The target is Archease: MPYEYIEHTADLGFRVYGETLKELFESAIEAVMESMVERKGSSEKKEMEYSDIADTYEDLLVDLLSEIIFQVEVENKVFVDWNVEINDKRIDAQLVYEEFDPRIHNLKLEIKSVTYHNLKIRKEGKYYIAEIVCDI

The starting binder is: QSYHFEEPLSAQDIIRIARFARDEASPEDREEVFAGLREYIEASDNPRLRAQATNQLQNIMDYVERNQ

Computed backbone of the complex, before any changes:
């Protein structure tokens, strides 16, 4: 169960899960992309790399999701696959995308930003869990 | 009194400075840094910088206010 929506008044909220930090971060990308874009077809795949270093895993998560949102909203990319590697507060990701094409992609929701509201990565049993609130 | 930033800053530079202020600066110094960063973004002719930095900085500032 990679994520589920949670009730929130004026914002978008979701809870993401993973048995590893890699999986948690990948579940977060999935949640953001499924909220923002619907794919009805497919086209040429392109790749980009992403890397970052931060002092906390929460800051790494905010940075990653903020980059994803920027690339979707400003650069018109639609991410369709991802591979995240996390080592000691360093993240390296390979991201696969299609160029936005209104014949095969529908925009669902504009996300303005990822907030720090109640953002905490915690471990419960075998799962890492985070609740992520975004401004829309 | 806000900080003045003389060198070109990327969006990442702005966010790293804001996080340093969030975590390490006195409340008075922190507010000066935030004000300077906001002024820098608003003076920028770079729309990518404004798109990448405006909301992230605001969210850091809001977090600080809630957790004072």
């Amino acid at each position: 169960m990679p994520y589920e929506y949670i009730e929130h008044t004026a914002d978008l909220g979701f809870r993401v899960y993973g048995e590893t930090l890699k999986e948690l971060f990948e579940s977060a990308i999935e949640a953001v992309m499924e909220s923002m874009v619907e794919r009805k077809g497919s086209s040429e795949k392109k790749e980009m790399e992403y890397s970052d270093i931060a002092d906390t895993y929460e800051d790494l998560l905010v940075d990653l999701l903020s980059e994803i949102i920027f690339q979707v909203e400003v650069e018109n990319k639609v991410f369709v696959d991802w591979n995240v590697e996390i080592n000691d507060k360093r993240i390296d990701a390979q991201l696969v995308y299609e160029e936005f094409d209104p014949r095969i992609h529908n925009l669902k929701l504009e996300i303005k930003s990822v907030t720090y509201h109640n953002l905490k990565i915690r471990k419960e049993g075998k799962y890492y869990i985070a609740e992520i609130v975004c401004d829309i | 009194q806000s900080y003045h930033f003389e060198e070109p800053l990327s969006a990442q530079d702005i966010i790293r400075i804001a996080r340093f202020a969030r975590d390490e600066a006195s409340p008075e110094d922190r507010e000066e840094v935030f004000a300077g960063l906001r002024e820098y973004i608003e003076a920028s002719d770079n729309p990518r910088l404004r798109a990448q930095a405006t909301n992230q900085l605001q969210n850091i500032m809001d977090y600080v206010e809630r957790n004072q």

All structures and outcomes here come from computation, with nothing measured in an assay.

The first candidate makes the substitution L49Y. Its status: predicted affinity greatly improved over the starting design. On the binder's third helix, L49 has no consistent partner, whereas Y49 rests against target F70, plausibly because a broad aromatic ring covers this phenylalanine better than leucine can.

The binder also shifts. On its first helix, A11 now meets F70, and Q12 and R16 hydrogen-bond to the backbone of target S51. Binder Q12 gives up a hydrogen bond to target D52, while binder R19 loses a salt bridge to D59 and a hydrogen bond to Y116. With L49Y kept, this becomes the incumbent, the design on which new candidates are built.

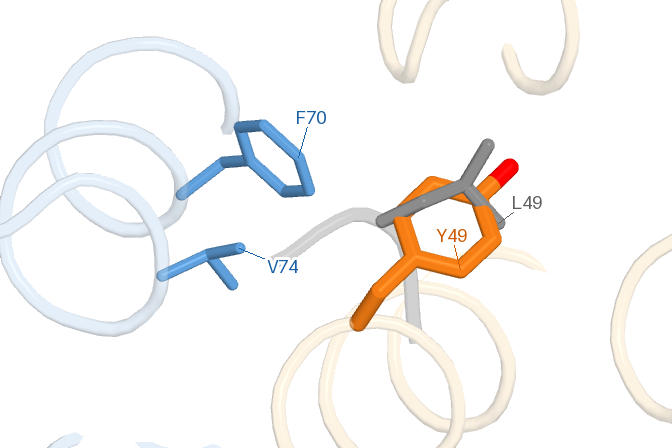
L49Y near target F70 and V74, with the old binder laid onto the new pose, the old side chain in gray, the new one in orange and target residues in blue. Each close-up shows one of several predicted models, with close polar atoms joined by dashes; only those that persist from model to model count as bonds in the text.

Carrying I15D, the binder is predicted to bind far worse than the incumbent. I15, on the first helix, only grazes target D63 and S66, yet with aspartate there the binder cannot be placed reliably. A likely reason is repulsion between the new carboxylate and D63, though losing a nonpolar side chain could also unsettle the binder's fold. I15 stays.

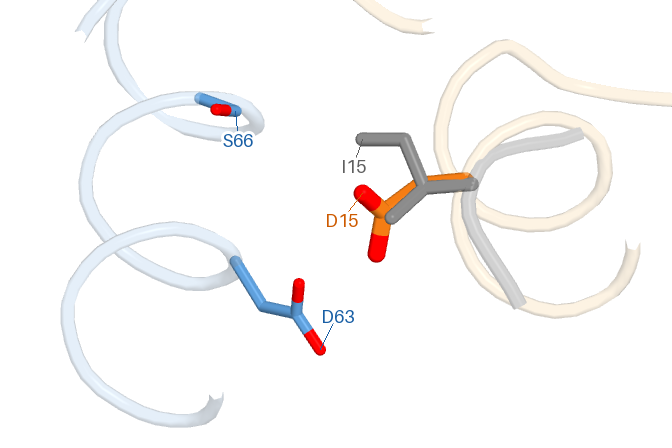
I15D near target D63 and S66, with the variant laid onto the earlier design's pose.

The Q12R+N55D variant's computed affinity sinks far below the incumbent's. On the first helix, R12 keeps the glutamine's hydrogen bond to the backbone of target S51 and adds contact with Y50. On the third, D55 lies against target K112 as N55 does. Binder R19 even regains its salt bridge to D59, and binder N59 meets target T115. These contacts do not explain the loss, and neither substitution can be blamed alone. Both are dropped.

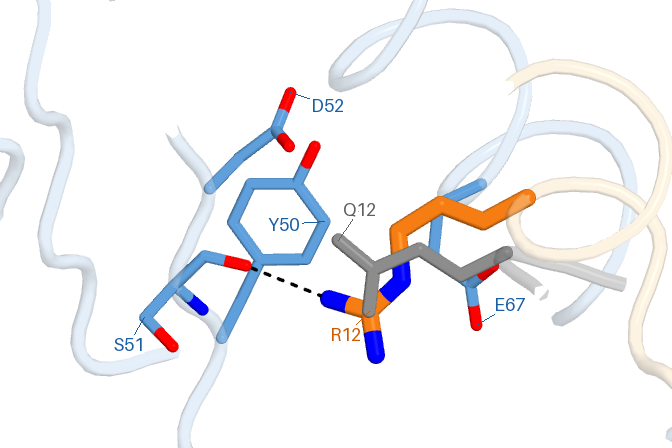
Q12R with target Y50, S51, D52 and E67.

Status of R19H+N55D: predicted affinity sharply diminished versus the incumbent. R19, on the first helix, forms salt bridges with target D52 and D63, hydrogen-bonds to the backbone of I53 and lies along D59, while binder N55 touches K112. The variant has no dependable pose from which to read new contacts. Histidine is shorter than arginine and mostly neutral, so it probably serves this acidic patch poorly, but N55D may share the responsibility. Neither is kept.

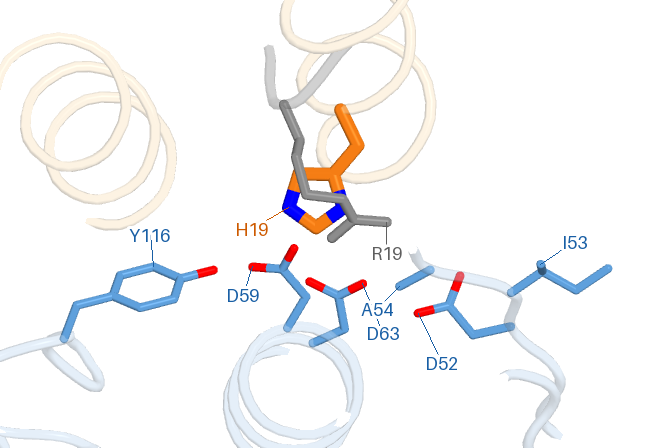
R19H among target residues including D52, I53, D59 and D63.

With Q52E, the binder is expected to bind worse than the incumbent. Q52, on the third helix, sits against target F70 and V74 and hydrogen-bonds to the backbone of K112. Glutamate preserves the packing but loses the bond. Its side chain is similar in shape but cannot donate a hydrogen bond, and holding a charge against nonpolar residues is probably costly. The incumbent stands.

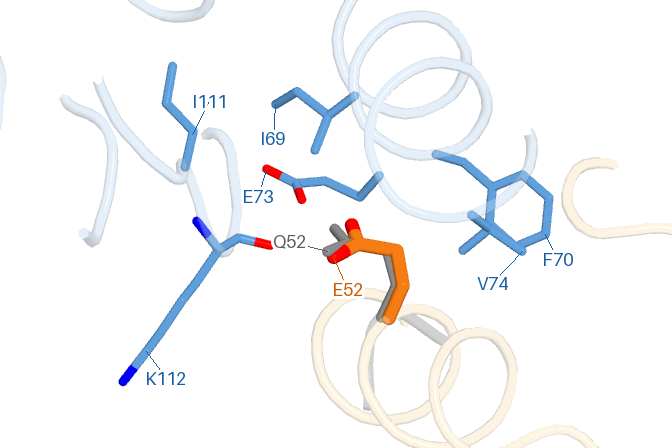
Q52E with nearby target residues including F70, V74 and K112.

The Q52W variant's modelled affinity rises above the incumbent's. Tryptophan keeps the glutamine's contacts with target F70 and V74, reaches I69 as well, and hydrogen-bonds to the backbone of S66 instead of K112. The indole seems to suit this site by offering a large nonpolar face together with a hydrogen-bond donor.

Elsewhere, binder Q56 takes up a bond to the K112 backbone, I60 meets target Y116, and R19 bridges to target D59. Binder R16 loses its bond to S51, and binder D23 moves clear of the like charge on target D55. The incumbent now carries L49Y+Q52W.

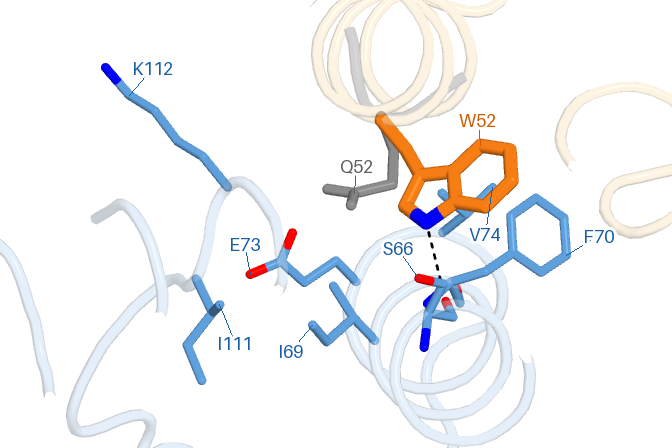
Q52W with target residues including S66, I69, F70 and V74.

Status of D29E: predicted affinity retained from the incumbent. This position lies on the binder's second helix, and neither acid makes lasting contact with the target. Lengthening the side chain while keeping its charge apparently matters little here, and D29 stays.

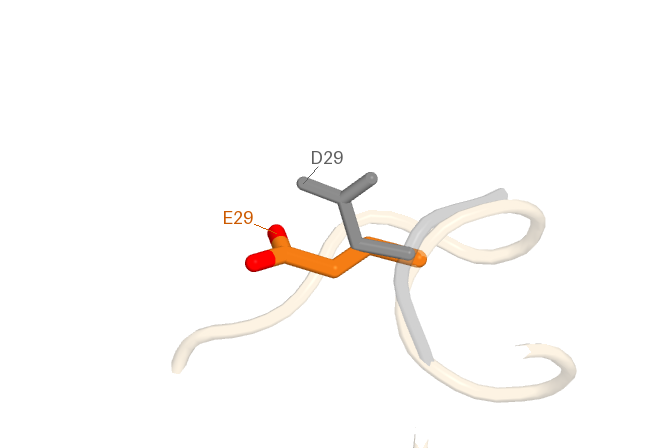
D29E, with no target residue close enough to be drawn.

Carrying E7G, the binder is predicted to bind much like the incumbent. Position 7 is in a binder loop, where neither glutamate nor glycine engages the target. Loops often accommodate glycine's flexibility, which may explain the tolerance. The incumbent is unchanged.

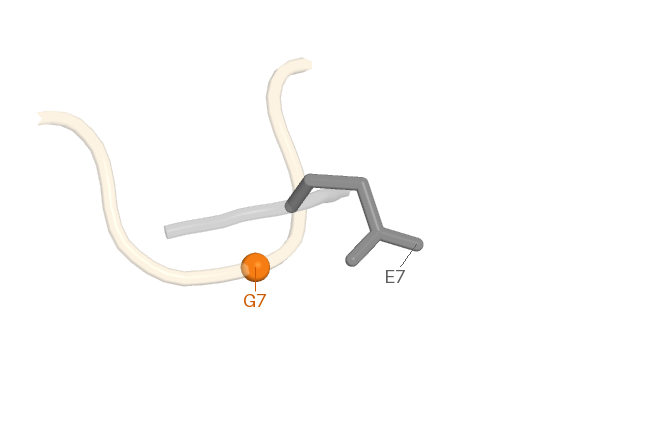
E7G, with no target residue near enough to show.

The R66E variant's computed affinity stays about level with the incumbent's. The substitution reverses a charge near the end of the third helix, but neither side chain has a regular partner on the target, so there is presumably no pairing to disrupt. It is not adopted.

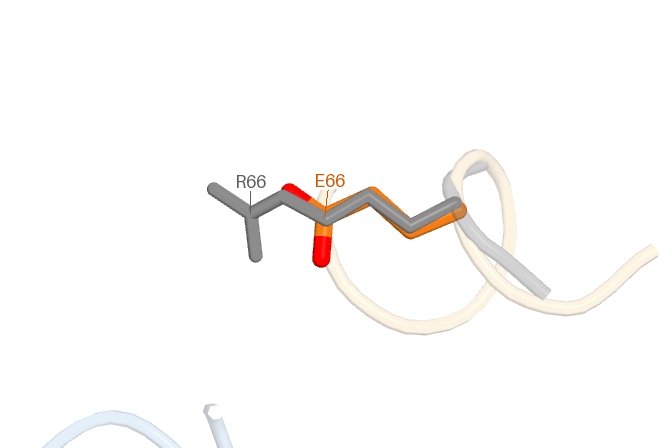
R66E, with no target residue within drawing distance.

For T54S+R66E, predicted affinity is essentially retained. Both positions are on the third helix, and neither engages the target in the incumbent. S54 remains out of contact, while E66 just brushes target H117, apparently too lightly to matter. The pair is set aside.

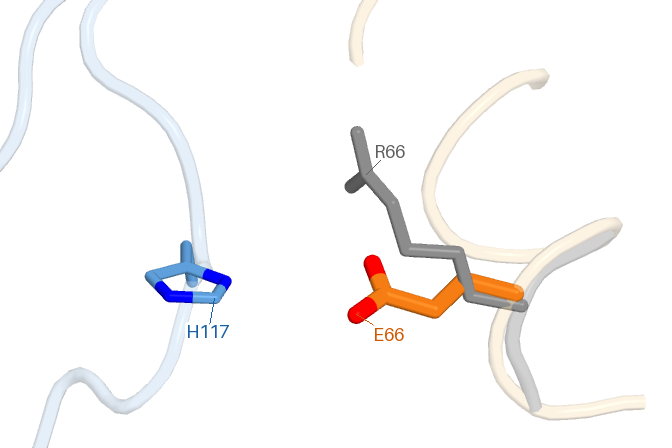
R66E beside target H117.

Carrying Q12M+R16E, the binder is expected to bind far worse than the incumbent. On the first helix, Q12 touches target Y50 and hydrogen-bonds to the S51 backbone. Methionine keeps the Y50 contact and reaches D63, but loses the bond. Binder R16 forms a salt bridge with target D52, whereas E16 places a negative charge beside that same acid. Binder N59 also loses contact with target Y116. Repulsion and the missing hydrogen bond are both plausible causes, and this candidate cannot separate them. Both substitutions are dropped.

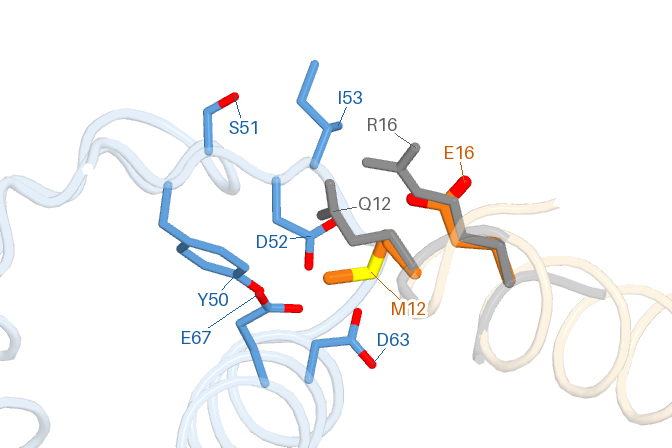
Q12M+R16E with target residues including Y50, S51, D52 and D63.

The R22P variant's predicted affinity falls far below the incumbent's. R22, on the first helix, forms a salt bridge with target D59, and proline offers no contact in its place. Proline also lacks the backbone NH that a helix uses for hydrogen bonding, so distortion may compound the lost charge. Binder N59 loses its contact with target Y116, and although binder D23 no longer sits near the like charge of D59, that relief is evidently insufficient. R22 stays.

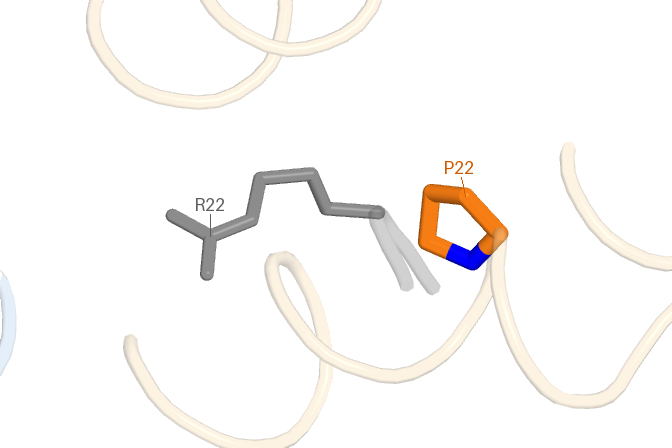
R22P, with the old binder laid onto the new pose and no target residue close enough to be drawn.

Status of N55G: modelled affinity about the same as the incumbent's. On the third helix, N55 leans on target K112, while glycine only skims S113. Binder W52 loses contact with V74, Q56 its bond to K112, and N59 its packing against S113. In exchange, binder R48 meets target E73 and Y49 meets V74, though binder D23 approaches the like charge of target D55. The changes may roughly cancel, suggesting that the asparagine side chain is dispensable. The incumbent keeps N55.

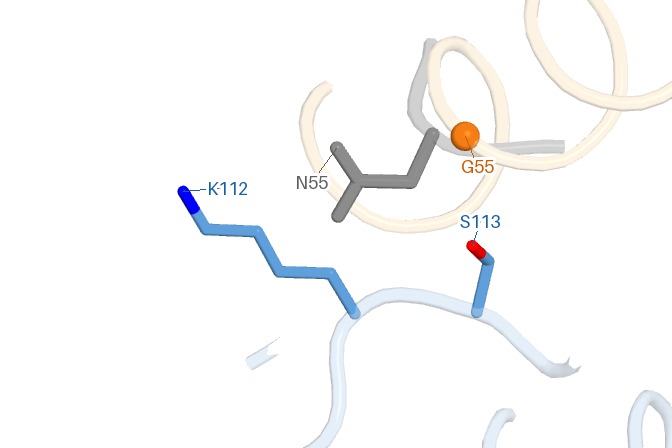
N55G beside target K112 and S113.

With R48Q, the binder is predicted to bind about as well as the incumbent. R48, on the third helix, touches target V74 and hydrogen-bonds to N76 and the backbone of E73. Glutamine keeps only the V74 contact. Those hydrogen bonds seem to add little, perhaps because water can satisfy the same groups. R48 remains.

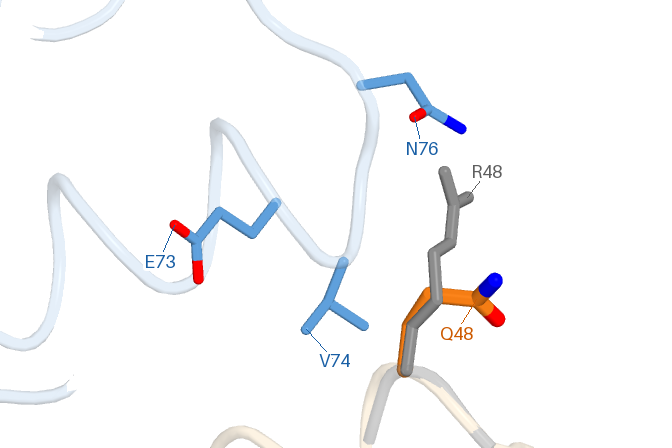
R48Q with target E73, V74 and N76.

The R19E+Y49T variant's expected affinity drops far below the incumbent's. Binder R19 forms salt bridges from the first helix to target D59 and D63, and binder Y49 covers F70 from the third. With both replaced, no trustworthy bound arrangement emerges. Glutamate would probably be repelled by the acids, and threonine is likely too small to replace the ring, but their separate costs are unknown. Neither is kept.

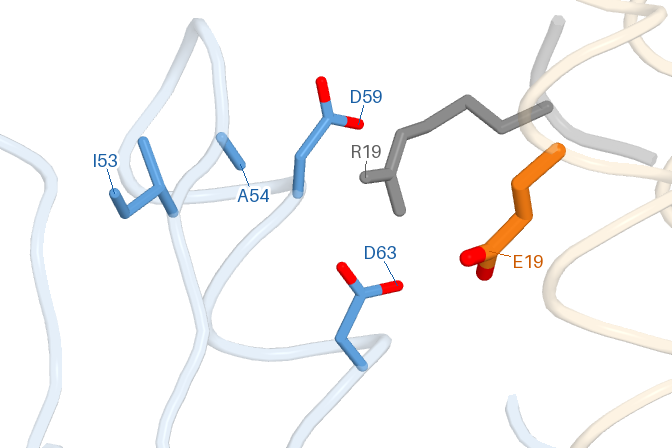
R19E with target I53, A54, D59 and D63.

Status of E7G+A18L: predicted affinity improved over the incumbent. Neither loop position 7 nor first-helix position 18 holds a contact with the target before or after, and binder N59 loses its contact with Y116, so the contacts do not explain the gain. Because E7G alone is neutral in the same background, A18L is the likelier contributor, possibly through better packing within the binder. Both substitutions are carried forward.

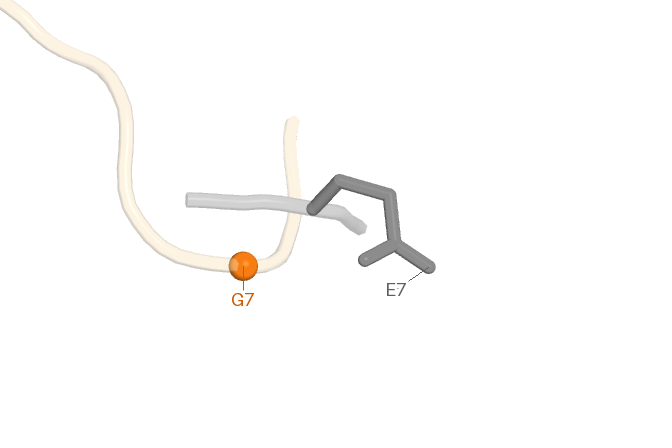
E7G, shown without target residues because none lies close enough.

The best design overall carries E7G+A18L+L49Y+Q52W and is predicted, with a confidently modelled interface, to bind far better than the start. Its sequence is: QSYHFEGPLSAQDIIRILRFARDEASPEDREEVFAGLREYIEASDNPRYRAWATNQLQNIMDYVERNQ

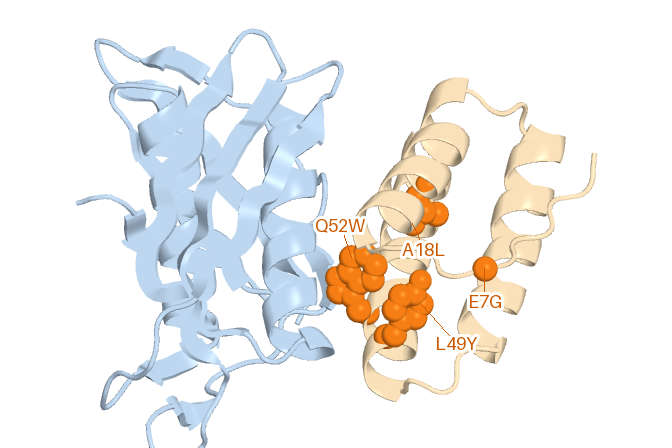
The whole final complex, with the target in pale blue, the binder in pale orange and the side chains that differ from the start as orange spheres.

Against Archease, the predictions favor aromatic side chains over the nonpolar helical patch formed by target I69, F70 and V74. Tyrosine at binder position 49 and tryptophan at 52 each improve predicted binding as single substitutions, and binder A11 joins them around F70. Farther along the third helix, the polar Q56 and N59 hydrogen-bond to the target's strand backbone at K112 and V114, while I60 and Y63 rest against target Y116. These latter roles are inferred from the modelled structure alone.

The predictions also favor positive charge on the binder's first helix, where R16, R19 and R22 pair with target D52, D59 and D63. Alongside them, Q12 supplies a hydrogen bond to the target's backbone, and nonpolar residues appear to suit positions 15 and 18. The evidence for positions 12, 16, 18 and 19 comes from paired substitutions and is less certain.

The changes to avoid are new acids facing the target's acidic patch, a carboxylate at binder position 52, and proline in place of the helical R22. The substitutions tried at binder positions 7, 29, 48, 54 and 66, like glycine at 55, leave predicted binding about level, so these sites appear to offer the most freedom.